# Mutations in a minibinder against 3-isopropylmalate dehydratase

The target was 3-isopropylmalate dehydratase from Pseudomonadota.

Target sequence: MSDPFRILTSGLVVIDQDNVDTDQIVPARFMTTVSAQSLGAALFHDARLAQAGKHPLDLADPQRQRILLAGRNFGCGSSREHAVWAIADYGLRAILAPSIADIFRGNALNNGLLAIDISDTLHERLIARPDSQVTIDLENQRLSDDRGHQEHFEIAPFARHCLLRGMDKLDYLLSQRDRTLAYEQQRSQPRQ

Starting binder sequence: MSEKERIIESLRRIMRKLLDALYYVKKAMEKTNDLEIMFILEDIKEILIDAYFDTQDEVNKLEQ

All structures and binding changes reported here were predicted computationally, and none was observed in an experiment.

## Design 1: L22A, L35T and D43F

Given L22A, L35T and D43F, the binder was expected to fall far short of the starting design in binding the target. Binder Leu22 had rested on target Leu170, and binder Asp43 had formed a salt bridge with target Arg80. Binder Leu35 had lain against target Met31, Val34, Ser35, Ala36, Leu39 and Trp85. The variant could not be placed reliably. Smaller side chains and a lost charge pair were plausible causes, but their effects could not be separated. The starting design remained the current lead.

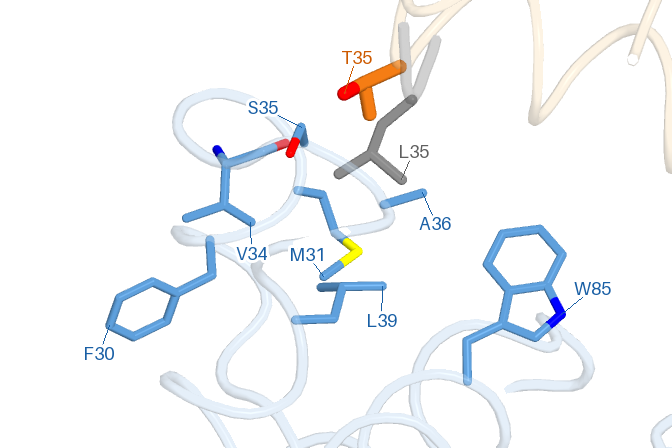
L35T, overlaid on the earlier pose, near target Met31, Leu39 and Trp85, with the old side chain gray, the new one orange and target residues blue. Here and below, any dashes link polar atoms that lie close in one sampled model; the text follows the consensus of the predictions, so the two can differ.

## Design 2: Y52I

According to the prediction, Y52I made the binder worse at holding the target. Binder Tyr52, in the second helix, had contacted target Leu173. Isoleucine would ordinarily suit a leucine neighbor, but the modelled complex was too uncertain to explain the decline. The mutation was dropped.

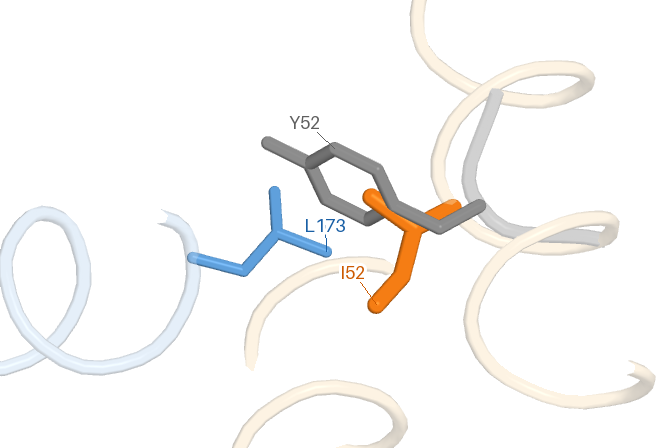
Y52I beside target Leu173.

## Design 3: L19I, L35G and M38Q

Together, L19I, L35G and M38Q were predicted to weaken binding. Binder Leu19 had contacted target Leu173 and Arg177, while binder Leu35 and Met38 had both met target Trp85. No dependable binding geometry emerged. Glycine removes the side chain and glutamine is polar, so the patch around Trp85 may have lost hydrophobic cover, although no single mutation could be blamed. The current lead was unchanged.

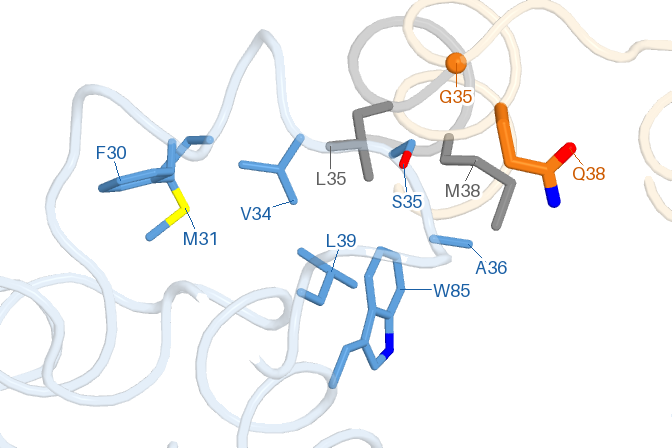
L35G and M38Q near target Met31, Leu39 and Trp85.

## Design 4: L35M, F39M and Y52S

With L35M, F39M and Y52S, the predicted affinity rose above that of the current lead. Binder Met35 kept the leucine's contacts with target Met31, Ala36, Leu39 and Trp85, though not those with Val34 and Ser35. Binder Met39, like the phenylalanine, met target Met31, Arg80, His82 and Trp85, and binder Ser52 still reached target Leu173.

Elsewhere, binder Leu19, Leu22 and Glu36 gained contacts with target Gln176, Leu173 and Thr32, respectively. Flexible methionines and a smaller residue at position 52 may have let the helices settle more closely, but none of the mutations was tested alone. This design became the current lead.

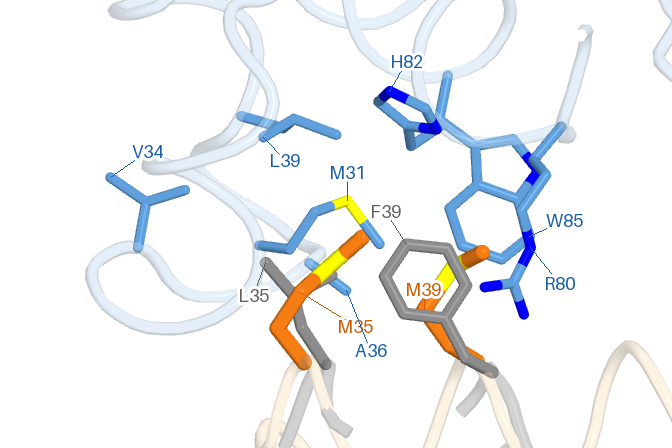
L35M and F39M near target Met31, Arg80, His82 and Trp85.

## Design 5: L19Q, L22Y and Y23F

Given L19Q, L22Y and Y23F, the variant was expected to bind far less well than the current lead. In the first helix, binder Leu19 had contacted target Leu173, Gln176 and Arg177, binder Leu22 had met target Leu170 and Leu173, and binder Tyr23 had lain along target Arg177. The variant's position was unresolved. A polar glutamine and a bulky tyrosine may both have fitted poorly against the target leucines. The set was discarded.

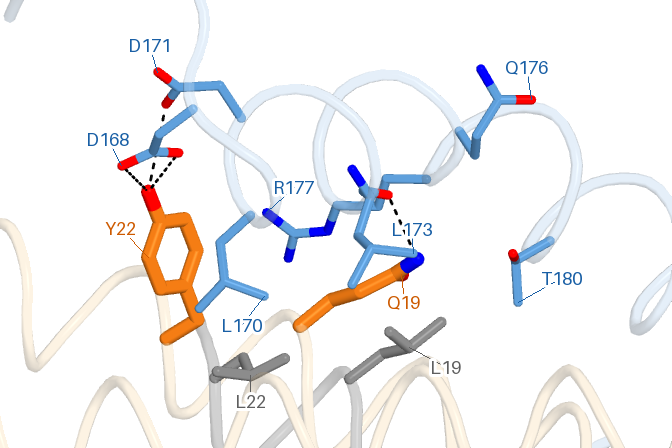
L19Q and L22Y near target Leu170, Leu173 and Arg177.

## Design 6: L22M

The model indicated that L22M left the binder much worse at holding the target. Binder Met22 still touched target Leu170 and Leu173, but binder Leu19, Tyr23 and Lys26 lost their respective contacts with target Gln176, Arg177 and Leu174. The longer, unbranched side chain may have shifted the first helix, suggesting that shape mattered here as well as hydrophobicity. Leu22 was retained.

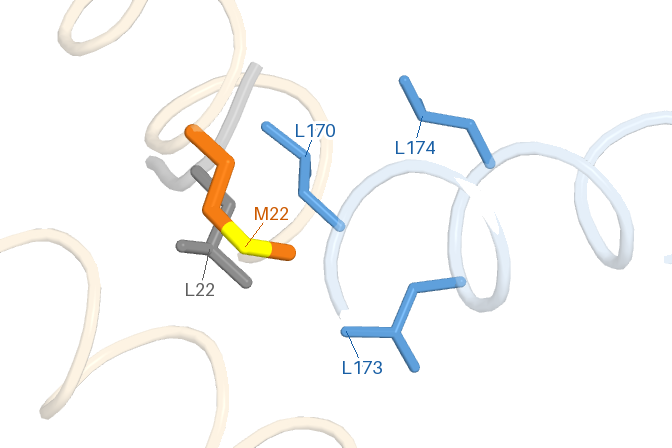
L22M near target Leu170, Leu173 and Leu174.

## Design 7: L19E, L22Y and Y23D

The combination of L19E, L22Y and Y23D was predicted to weaken binding greatly. It altered the same binder residues as design 5 and again gave no trustworthy pose. Although acids might have paired with target Arg177, they replaced side chains that had packed against it, and one introduced charge near target Leu173. L22Y, common to both designs, could also have been responsible. The current lead stood.

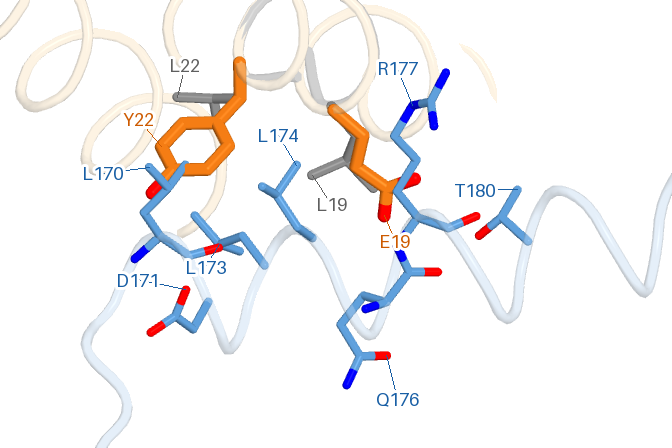
L19E and L22Y, overlaid on the earlier pose, near target Leu170, Leu173 and Arg177.

## Design 8: K26N, M39I and E42I

With K26N, M39I and E42I, the computed affinity sank far below that of the current lead. Binder Lys26 had lain across target Leu170 and Leu174, and binder Met39 against target Met31, Arg80, His82 and Trp85. Binder Glu42 had touched target Trp85 and the similarly charged Glu81. The new arrangement was uncertain. Any benefit from removing that repulsion may have been outweighed by the shorter reach of asparagine or the rigid branching of the isoleucines. None of these mutations was kept.

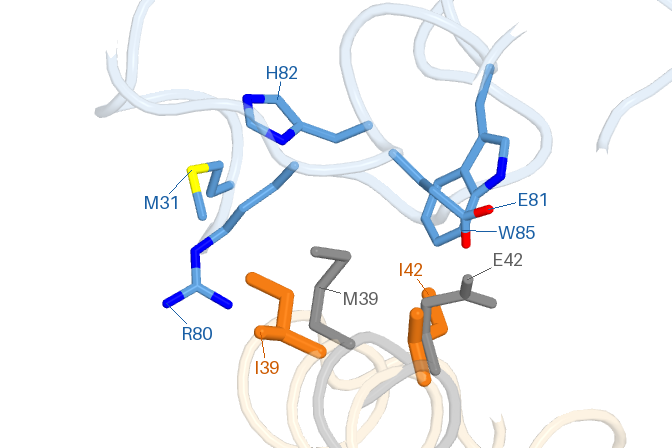
M39I and E42I near target Glu81, His82 and Trp85.

## Design 9: N33S

Given N33S, the variant was expected to roughly equal the current lead in binding. Binder Asn33, in the loop between the helices, had only grazed target Ser35, Ala36 and Gln37, and serine did likewise. Binder Glu36 lost its contact with target Thr32 at little apparent cost. The side chain at position 33 seemed to contribute little, and Asn33 stayed.

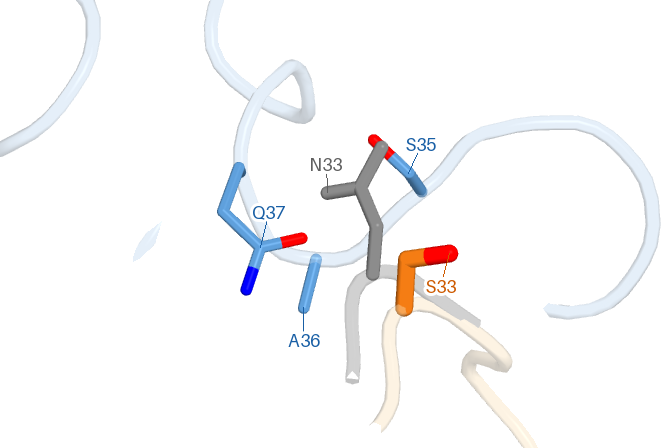
N33S near target Ser35, Ala36 and Gln37.

## Design 10: S52E

According to the prediction, S52E loosened the binder's hold on the target. Binder Glu52 contacted target Leu173, as serine had. Binder Glu9 gained a salt bridge with target Arg187, and binder Arg12 met target Tyr183. However, binder Leu19, Leu22 and Lys26 lost contact with target Gln176, Leu173 and Leu174, respectively. A charge beside Leu173 may have displaced the binder, trading central packing for less useful peripheral contacts. Ser52 was retained.

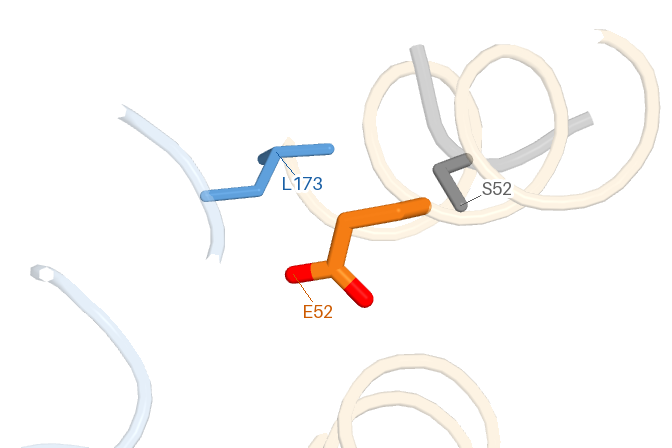
S52E beside target Leu173.

## Design 11: E42N

E42N was predicted to strengthen binding. Binder Glu42 had placed a negative charge close to target Glu81. The neutral asparagine instead formed a hydrogen bond to Glu81 while preserving contact with target Trp85. Exchanging repulsion for a hydrogen bond probably accounted for the gain. This design became the current lead.

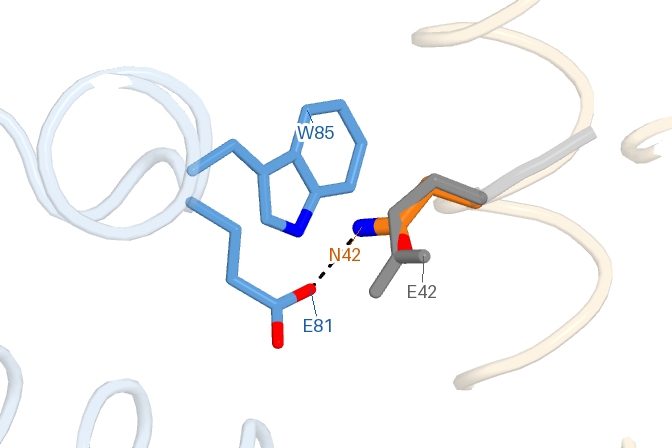
E42N beside target Glu81 and Trp85.

## Design 12: E36T

The predicted affinity of the E36T variant stayed about level with that of the current lead. Binder Glu36 had rested on target Thr32, whereas the shorter threonine only brushed target Met31 and Thr32. As in design 9, this contact appeared dispensable. The mutation was not adopted.

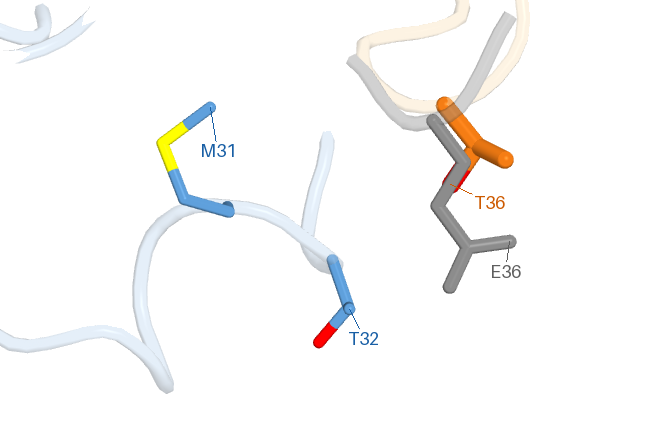
E36T near target Met31 and Thr32.

## Design 13: M35Y

Given M35Y, the variant was expected to fall short of the current lead in binding. Binder Met35 had contacted target Met31, Ser35, Ala36, Leu39 and Trp85, of which tyrosine retained only Met31 and Leu39. A backbone hydrogen bond between binder Asn33 and target Ala36 also disappeared. The rigid ring was probably too bulky to follow this surface and may have pushed the loop away. Met35 was kept.

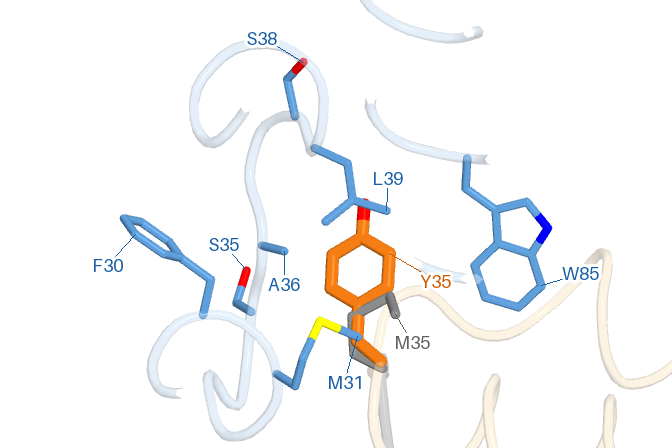
M35Y near target Met31, Ala36, Leu39 and Trp85.

## Design 14: F53Q

In the prediction, F53Q made the binder far worse at holding the target. Binder Phe53 had nestled against target Phe158, Lys169, Tyr172 and Leu173, whereas glutamine made only marginal contact with Lys169. Binder Ile49 also lost contact with target Leu170. A salt bridge gained between binder Lys26 and target Asp171 evidently did not compensate. This largely aromatic and aliphatic site appeared to need a broad nonpolar side chain, and Phe53 remained.

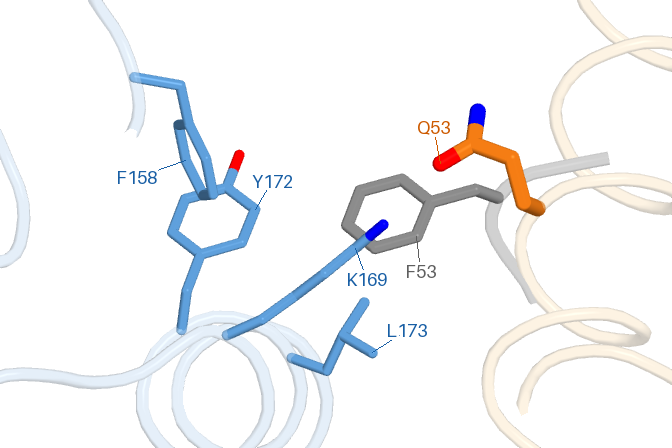
F53Q near target Phe158, Lys169, Tyr172 and Leu173.

## Design 15: I49Q

I49Q was expected to strengthen binding. Binder Ile49 had packed against target Lys169, Leu170 and Leu173. Glutamine kept the Leu173 contact and formed a hydrogen bond to the backbone of Leu170, although the salt bridge between binder Asp43 and target Arg80 was lost. Its methylene groups seemingly preserved enough packing while its amide found a polar partner, unlike the glutamine at position 53. This design became the current lead.

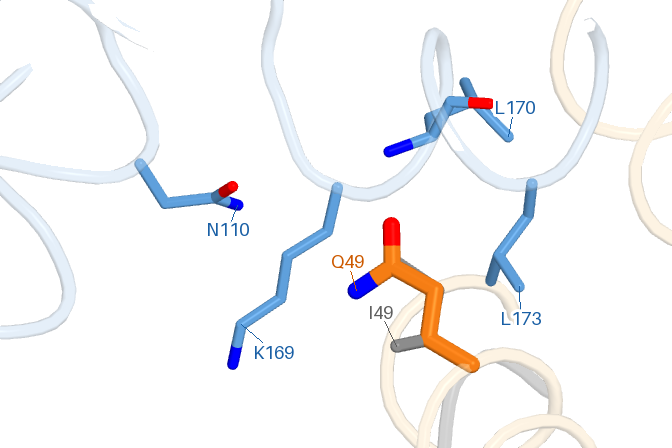
I49Q near target Lys169, Leu170 and Leu173.

## Design 16: L19W

The L19W variant's modelled affinity sank far below that of the current lead. Binder Leu19 had packed against target Leu173 and Arg177. Tryptophan instead hydrogen-bonded to the Leu173 backbone and touched target Gln176, Arg177 and Thr180, while binder Asn42 gained packing on target Glu81. However, binder Arg16 lost contact with target Leu181, and binder Gln49 lost its hydrogen bond to target Leu170. The large indole may have won local contacts by disturbing the seating of both helices. Leu19 was retained.

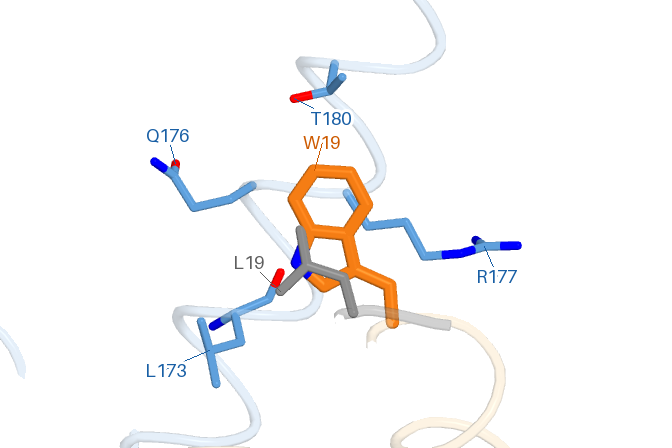
L19W near target Leu173, Gln176, Arg177 and Thr180.

## Final design

Design 15 was the best overall, carrying L35M, F39M, E42N, I49Q and Y52S. It was predicted to bind far better than the starting design, and its interface was modelled with confidence.

Final binder sequence: MSEKERIIESLRRIMRKLLDALYYVKKAMEKTNDMEIMMILNDIKEILQDASFDTQDEVNKLEQ

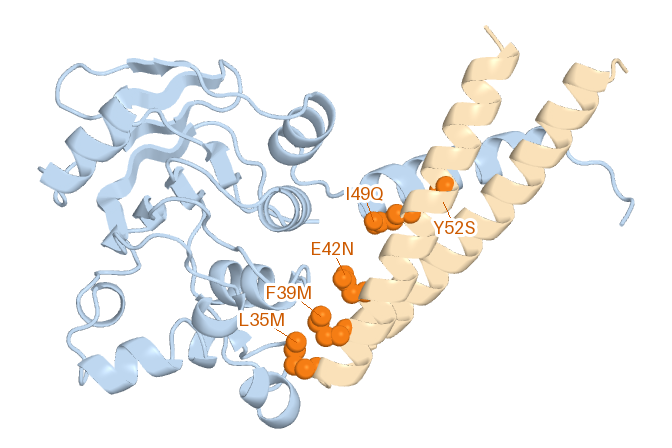
The final complex, with the target pale blue, the binder pale orange and side chains differing from the start as orange spheres.

## What the predictions favored

Two largely hydrophobic target surfaces carried the interface. Around target Leu170 and Leu173, the predictions favored leucines at binder positions 19 and 22 and an aromatic ring at 53, reaching target Phe158 and Tyr172. Around target Met31 and Trp85, they favored flexible nonpolar side chains, with methionines at binder positions 35, 38 and 39. Those at 35 and 39 were introduced together with the small Ser52, so their individual contributions remained unknown.

Neutral amides were favored where they found a partner: binder Asn42 with target Glu81, and binder Gln49 with the target Leu170 backbone. Binder Arg16 and Asp20 formed salt bridges with target Glu184 and Arg177 but were never varied. Binder positions 33 and 36 tolerated the small polar replacements tried.

The predictions disfavored bulky rings at binder positions 19 and 35, methionine at 22, an acid at 42, glutamate or isoleucine at 52, and glutamine at 53. New contacts did not improve predicted binding when they came at the expense of packing against the target helix bearing Leu170 and Leu173.